The binder, a nanobody, covers a patch of helices and adjoining loops on a B-like cyclin from Pentapetalae, where nonpolar side chains lie among polar and charged ones. Every effect described here rests on a computed assessment of a predicted structure, and nothing is measured.

Target sequence: MIYTTIDTFYLTDQQLTNSPSRKDGIDEATETTLRIYGCDLIQESGILLRLPQAVIATAQVLFHRFYCKKSFAQFNVKKVAASCVWLASKLEENPRKARQVLIIFHRMECKRENLPMEYLDFYSKV

Starting nanobody: QVQLVESGGGLVQAEGSLRLSCLVSGDSFSDAILGWYRQAPGKQREFVARILTFGIGSYADSVRGRFTISKDNSKKTLYLQMGSLQPEDTAVYYCRLTDGRQYWGQGTQVTVSS

Co-folded model of the target and the binder:
């Protein structure tokens, strides 16, 4: 189970050159940057959600596996990262609610994109 | 429902500049993969540029260094800044949004005269 996940984490050179993202015209450097960015989002969100490092690591493996089969040009890194965090929390029996995960990713997005956290639409949900 | 409206096309002389805009209605703008495509007469629609996530995009080789893609989440608007325009850039330019499904605008004509 964990061994299968870990084994697929290390992509072969052939898998990297034949990836769905490469077929969509995303070069190796850009794909690497996106993978690092996604893992950073998972790490930061996991810390903010107070998830154990084991859960964070599982989420990062799920993220890399997803993009072995799907293209970065078709599936948004941020949405996939959030889904991986949520799924990993369930798989490691340390669940967080989907809404909790989405709120954390929204706050991280505002911070990274210099959008204010007190945007009225966010508070009007209450 | 997602709607995309392009604007900013027109006639420009070679080596000129244009900025295209695409106004997006709907809830998914900031989370979507957004891009520009173009179709010249008698040719298939081709990729021009796309934003993949915050700060990261990709460009077709034919426009790299001349075109810049950007967006403004608060205005729900995607931009394409086109510089050093050449006659071969003449085409109808289309805005595209992908969020599980593909959505296209109606296009805006760009004509580059020599």
């Amino acid at each position: 189970m964990i061994y299968t996940t870990i084994d697929t984490f290390y992509l072969t050179d052939q898998q990297l050159t034949n990836s769905p993202s490469r077929k969509d015209g995303i070069d190796e450097a850009t794909e690497t940057t996106l993978r690092i960015y996604g893992c950073d989002l998972i790490q930061e969100s996991g810390i903010l959600l107070r998830l154990p490092q084991a859960v964070i690591a599982t989420a990062q493996v799920l993220f890399h596996r997803f993009y072995c089969k799907k293209s970065f040009a078709q599936f948004n890194v941020k949405k996939v990262a959030a889904s991986c965090v949520w799924l990993a929390s369930k798989l490691e029996e340390n669940p967080r609610k989907a809404r909790q995960v989405l709120i954390i990713f929204h706050r991280m997005e505002c911070k990274r994109e210099n959008l204010p956290m007190e945007y009225l639409d966010f508070y009007s949900k209450v | 429902q997602v709607q995309l409206v392009e604007s900013g096309g027109g006639l420009v002389q070679a080596e000129g500049s244009l900025r295209l805009s695409c106004l997006v209605s709907g809830d998914s703008f900031s989370d979507a993969i957004l891009g520009w495509y173009r179709q010249a007469p008698g040719k298939q629609r081709e990729f021009v540029a796309r934003i993949l996530t915050f700060g990261i995009g990709s460009y077709a080789d034919s426009v790299r260094g001349r075109f810049t893609i950007s967006k403004d989440n608060s205005k729900k608007t995607l931009y394409l800044q086109m510089g050093s325009l050449q006659p071969e850039d003449t085409a109808v330019y289309y805005c595209r949004l992908t969020d599980g499904r593909q959505y296209w605008g109606q296009g805006t004509q760009v004509t580059v005269s020599s």

Numbering runs sequentially along each chain and follows no antibody scheme. Each variant is made from, and compared with, the parent sequence, meaning the best design up to that point.

With I33P+L52T+G57Q, predicted affinity decreases. In the parent, Ile33 of CDR1 lies against the target loop from Ala73 to Asn76, and Leu52 of CDR2 meets target Ile26, Leu34 and Ala73. The variant cannot be placed reliably, so a loss of nonpolar contact is only an inference.

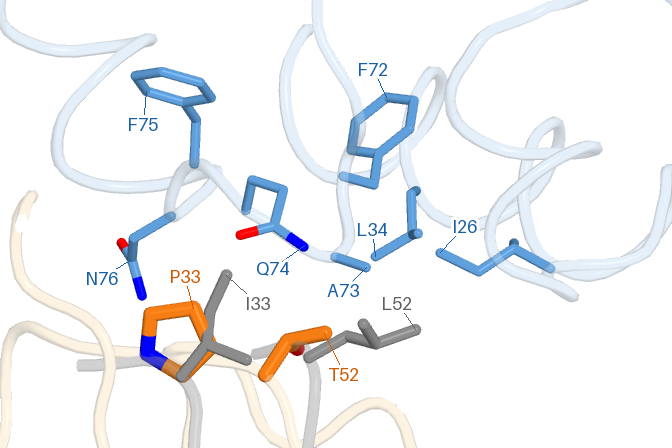
I33P+L52T laid onto the parent's pose near target Ile26, Leu34 and Ala73, with old side chains gray, new ones orange and target residues blue. Here and below, any dashes link polar atoms that lie close in one sampled model; the discussion ignores those that don't recur across predictions.

L52I+F54I+I56H is predicted to weaken binding. All three positions are in CDR2, where the parent's Phe54 touches target Arg112 and Glu113, and its Ile56 rests on target Thr33, Leu34 and Tyr37. Polar histidine may suit that helix face less well, but no dependable pose emerges.

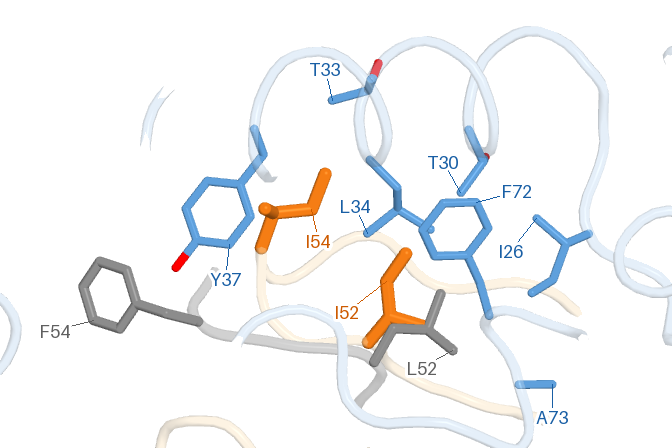
L52I+F54I near target Ile26, Leu34 and Tyr37.

S30R+L52F brings a predicted gain and becomes the parent sequence. Where serine hardly reaches the target, Arg30 of CDR1 forms a salt bridge with target Glu113 and leans on Leu115. Binder Phe52 keeps the contacts with target Ile26 and Leu34 and exchanges Ala73 for Phe72. Either the charge pair or the larger ring in a hydrophobic patch could be responsible.

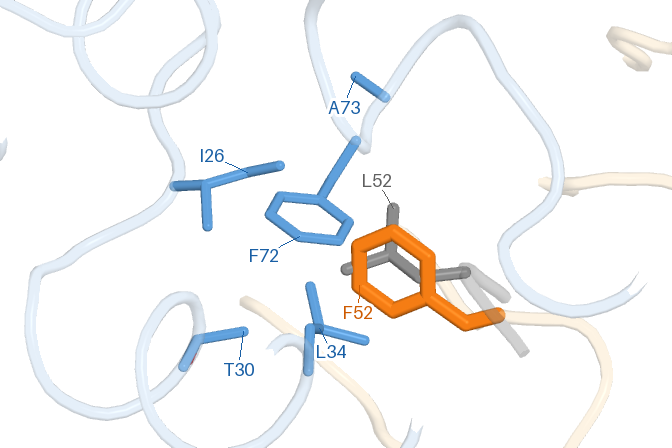
L52F among target Ile26, Leu34 and Phe72.

I33V+T53S+F54G leaves predicted affinity about level and is not kept. Binder Ser53 gains contact with target Tyr37 and a hydrogen bond to Asn76, while Gly54 gives up the ring's packing against target Leu34, Tyr37 and Val77. These changes may cancel.

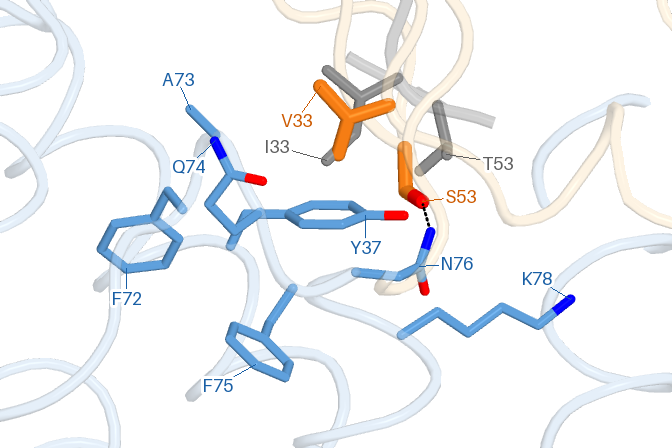
I33V+T53S beside target Tyr37, Ala73 and Asn76.

R30K+F54V+S58R is predicted to diminish binding sharply. Lysine keeps the charge that pairs with target Glu113, valine shrinks a side chain resting on target Leu34 and Tyr37, and arginine adds bulk near target Gly25. With no trustworthy pose, the cause stays open.

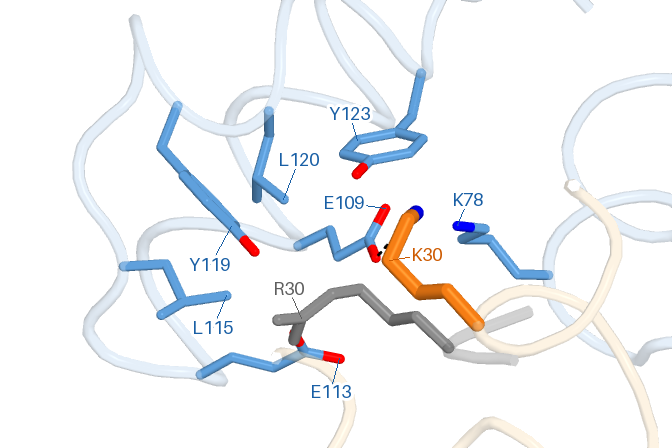
R30K near target Glu109, Glu113 and Leu115.

I33V+Q102S underperforms in silico. The parent's Ile33 touches target Ala73, and its Gln102, in CDR3, only grazes target Gln74. These modest contacts do not explain the loss, and the variant's placement is uncertain.

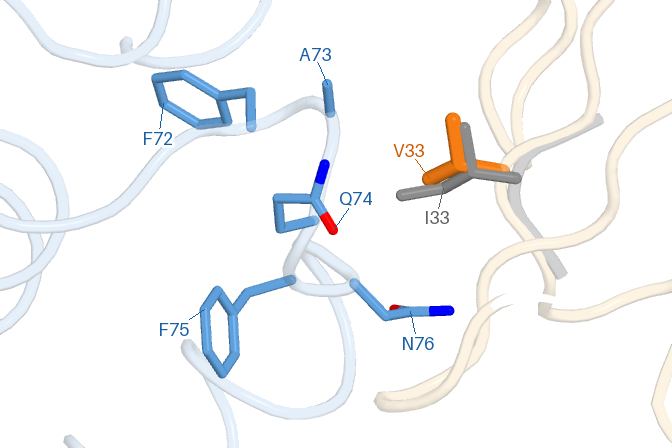
I33V beside the target loop from Phe72 to Asn76.

A32G+I33V+G55D is predicted to boost binding greatly and is carried forward. The pose shifts: the backbone of binder Gly32 hydrogen-bonds to target Asn76, and Val33 reaches target Phe75 and Asn76 as well as Ala73. Binder Asp55 makes no lasting contact, and Arg30 loses its bridge to target Glu113. Since earlier variants with I33V bring no gain, glycine's flexibility may be what lets CDR1 settle, though no replacement is isolated.

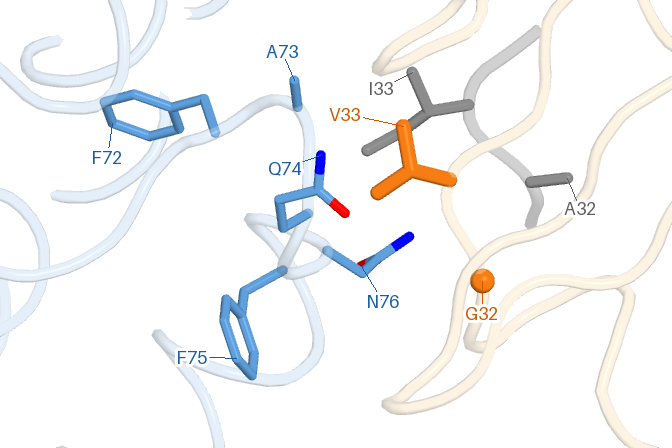
A32G+I33V against target Ala73, Phe75 and Asn76.

With G57T+Q102S, predicted affinity increases, and both replacements join the parent sequence. Binder Thr57 only brushes target Thr30, as glycine does, and position 102 has no stable contact before or after. The contacts do not account for the gain.

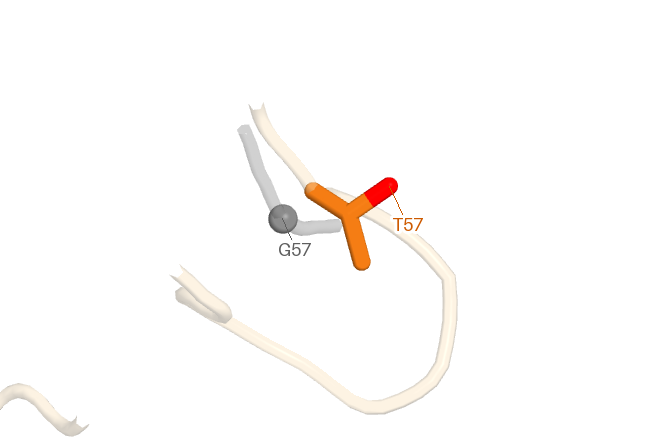
G57T, with no target residue near enough to draw.

S28L+T53S+R101T makes little predicted difference, so the parent stays. Binder positions 28 and 101 do not engage the target, and serine at 53 lies against target Tyr37 just as threonine does, suggesting that the methyl group is dispensable.

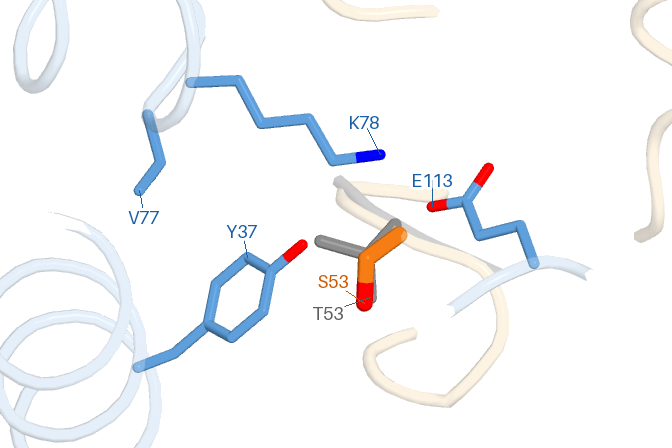
T53S near target Tyr37, Val77 and Lys78.

G32F+I56Y+S58N gives a predicted loss. In a shifted pose, binder Phe32 lacks the backbone bond to target Asn76, and Tyr56 meets target Thr30 and Thr33 but leaves Leu34 and Tyr37. Binder Asn58 gains a hydrogen bond to the backbone of target Gly25, apparently too little to offset one or both bulky rings.

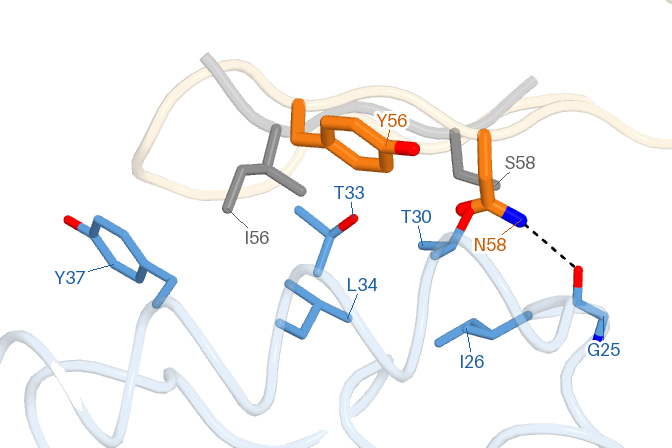
I56Y+S58N near target Gly25, Thr30 and Thr33.

G32A+V33I+T53S is predicted to weaken binding. Restoring the starting residues at 32 and 33 comes with loss of the bond from position 32 to target Asn76, and Ser53 drifts off target Tyr37. Binder Arg30 and Asp31 regain salt bridges to target Glu113 and Lys78, which suggests that the fit of CDR1 matters more than these charge pairs.

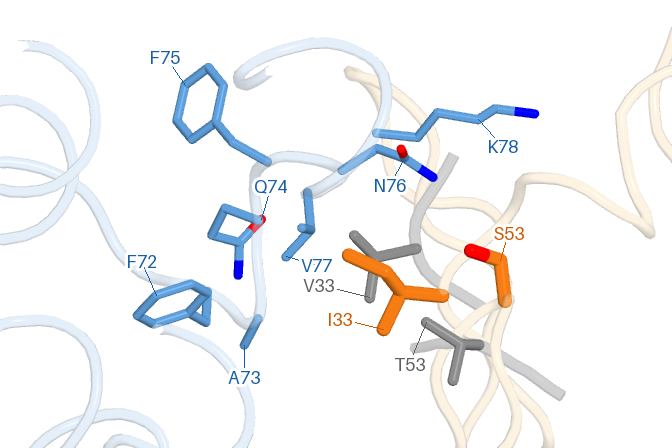
V33I+T53S along the target stretch from Phe72 to Lys78.

With V33L+T98I, predicted affinity decreases steeply. The parent's Val33 and its CDR3 residue Thr98 press on the same target loop, the latter at Gln74. Larger side chains may crowd it, though no reliable pose is available to confirm this.

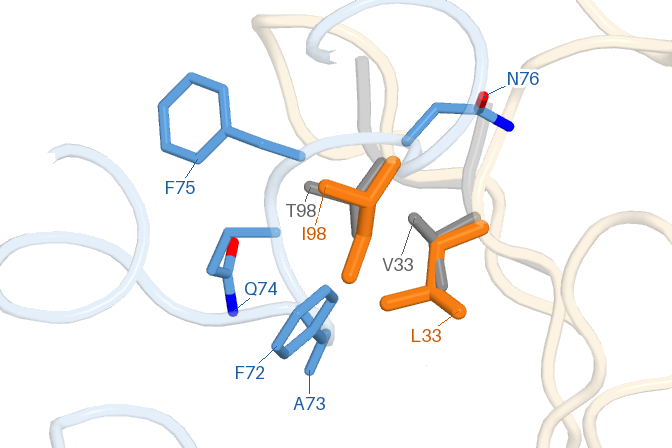
V33L+T98I laid onto the parent's pose beside target Ala73, Gln74 and Phe75.

R30S+V33I+T53S underperforms in silico. Serine at 30 cannot make the salt bridge that Arg30 now forms with target Glu109. Binder Ile33 keeps valine's partners, but Gly32 loses its bond to target Asn76. Either missing interaction could contribute.

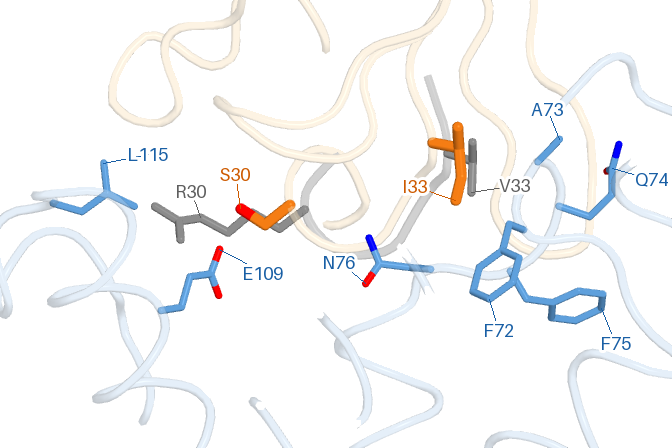
R30S+V33I near target Ala73, Asn76 and Glu109.

T53S+F54G+S58N is predicted to strengthen binding and becomes the parent sequence. Binder Phe54 has no persistent contact by this stage, whereas Gly54 hydrogen-bonds through its backbone to target Tyr37, which Ser53 still touches. Binder Asn58 bonds to the backbone of target Gly25 and lies against Ile26, while binder Arg50 bonds to the backbone of target Asp24. Removing the ring may cost less here than in I33V+T53S+F54G, where it has packing to lose.

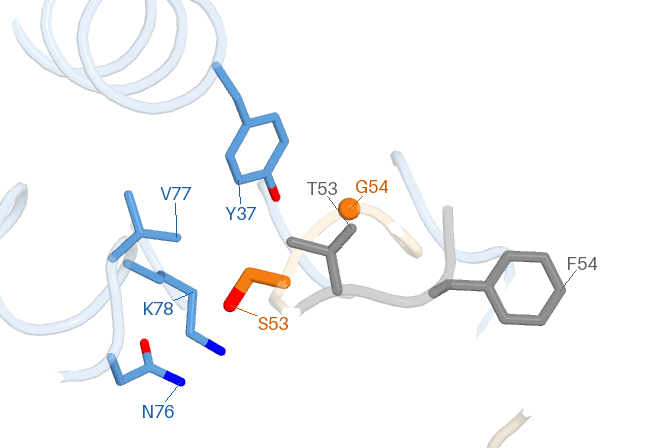
T53S+F54G beside target Tyr37, Asn76 and Val77.

G32S+R50E produces a large predicted loss. The nanobody adopts a different pose, with Ser32 no longer bonded to target Asn76. Glutamate at 50 cannot donate arginine's hydrogen bond to the backbone of target Asp24. It bonds instead to target Thr30 and Thr33, close to the like charge of Asp27.

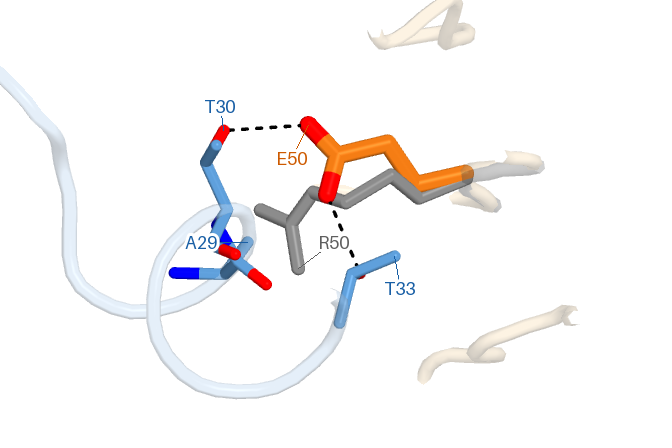
R50E near target Ala29, Thr30 and Thr33, with the parent laid onto the new pose.

D27H+V33L+F52I is predicted to diminish binding markedly. Binder Ile52 retains target Leu34 but loses Ile26 and Phe72, while Leu33 moves off target Ala73, and binder residues 30 and 32 lose their backbone bonds to target Asn76. These losses seem to outweigh any relief from removing binder Asp27 near the like-charged target Asp121.

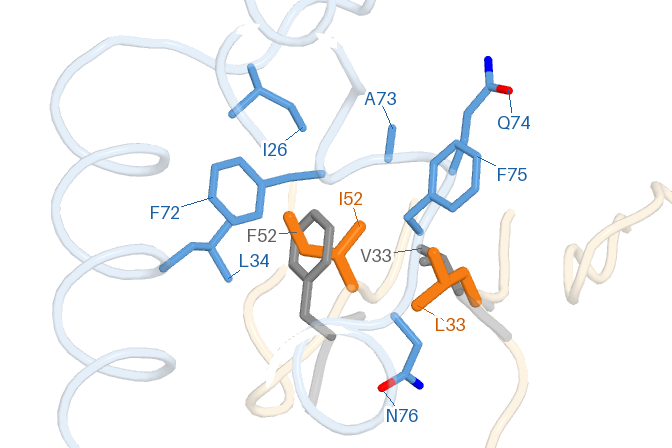
V33L+F52I near target Ile26, Leu34, Phe72 and Asn76.

With V33I+S53D, predicted affinity is essentially unchanged, and the parent is retained. Binder residues 30 and 32 lose their bonds to target Asn76, but Asp53 hydrogen-bonds to that residue and to the backbone of target Lys78. Together with broader loop contact from binder Ile33, this may compensate.

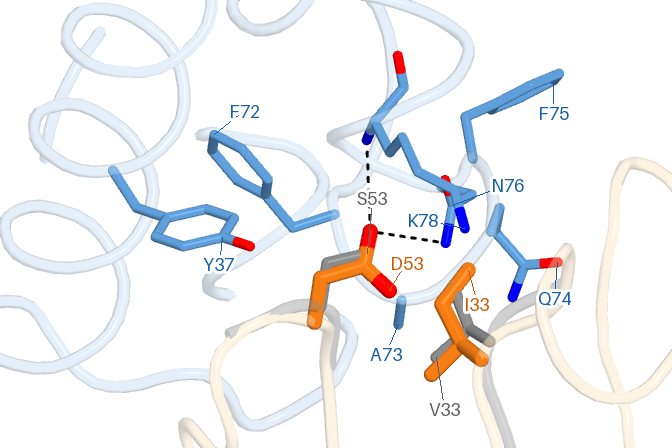
V33I+S53D beside target Tyr37, Asn76 and Lys78.

D27Y+N58I is predicted to weaken binding. Binder Tyr27 finds no stable partner. Ile58, whose side chain cannot hydrogen-bond, leaves target Gly25 and Ile26 for Thr30, and binder Arg50 loses its bond to target Asp24. A looser hold on this target loop is a plausible cause.

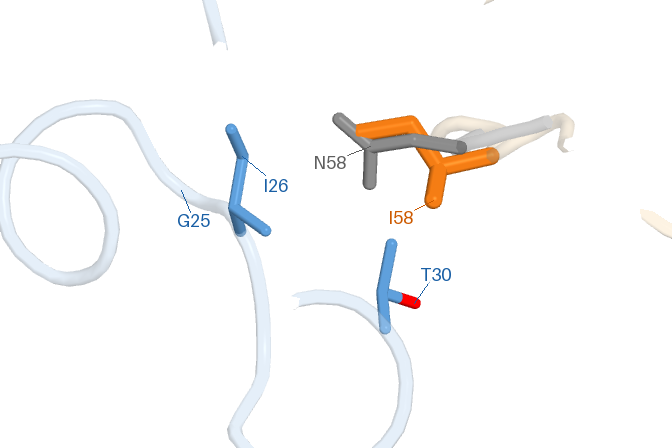
N58I near target Gly25, Ile26 and Thr30.

R30N+D31F+S53Y results in a predicted loss. Binder Asn30 keeps the backbone bond to target Asn76 but lacks the salt bridge to Glu109, and binder Gly54 loses its bond to target Tyr37. The new rings add packing, Phe31 on target Phe122 and Tyr53 on target Leu41, Lys78 and Glu109, seemingly without repaying those polar losses.

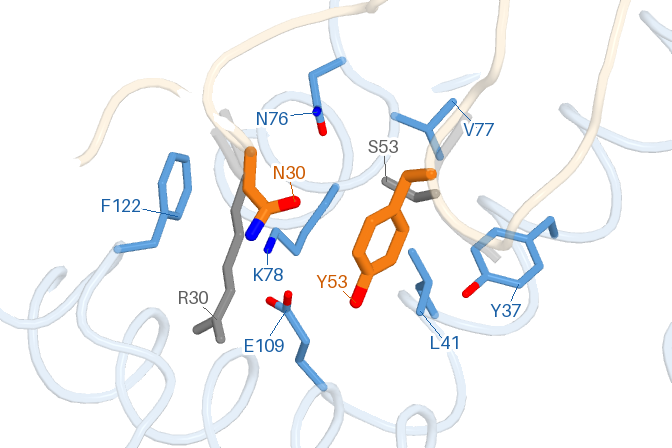
R30N+S53Y among target Tyr37, Leu41, Lys78 and Glu109.

The best design overall carries S30R+A32G+I33V+L52F+T53S+F54G+G55D+G57T+S58N+Q102S. It far outperforms the starting nanobody in silico, and its interface is predicted with confidence.

Final sequence: QVQLVESGGGLVQAEGSLRLSCLVSGDSFRDGVLGWYRQAPGKQREFVARIFSGDITNYADSVRGRFTISKDNSKKTLYLQMGSLQPEDTAVYYCRLTDGRSYWGQGTQVTVSS

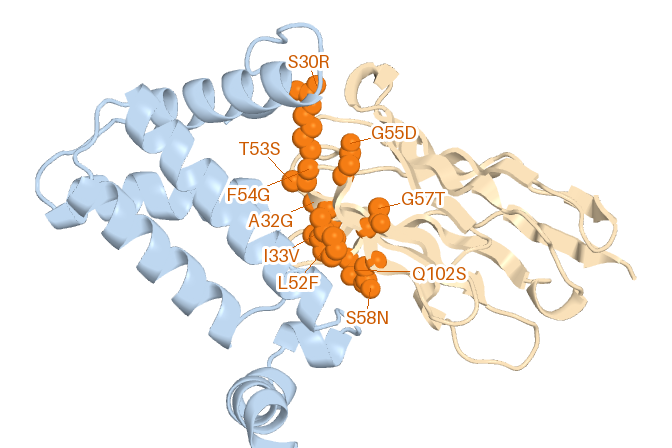
The final complex, with the target pale blue, the binder pale orange and side chains that differ from the start as orange spheres.

The predictions favor an interface carried mainly by CDR1 and CDR2, although replacements come in groups and each preference is an inference. In CDR1 they favor arginine at 30 near target Glu109, glycine at 32 with its backbone bonded to target Asn76, and compact valine at 33 on target Ala73. In CDR2 they favor phenylalanine at 52 against target Ile26, Leu34 and Phe72, isoleucine at 56 along the target helix, and small residues at 53 and 54 beside target Tyr37. Hydrogen-bond donors, Arg50 and Asn58, hold the target backbone at Asp24 and Gly25. Framework Asn73 adds a bond to target Glu113, and CDR3 meets target Gln74 and Lys79.

The choices to avoid are those that accompany predicted losses: any side chain tried at binder position 32, leucine or proline at 33, an uncharged residue at 30, glutamate at 50, smaller branched residues at 52, polar aromatic rings at 56, and isoleucine or arginine at 58.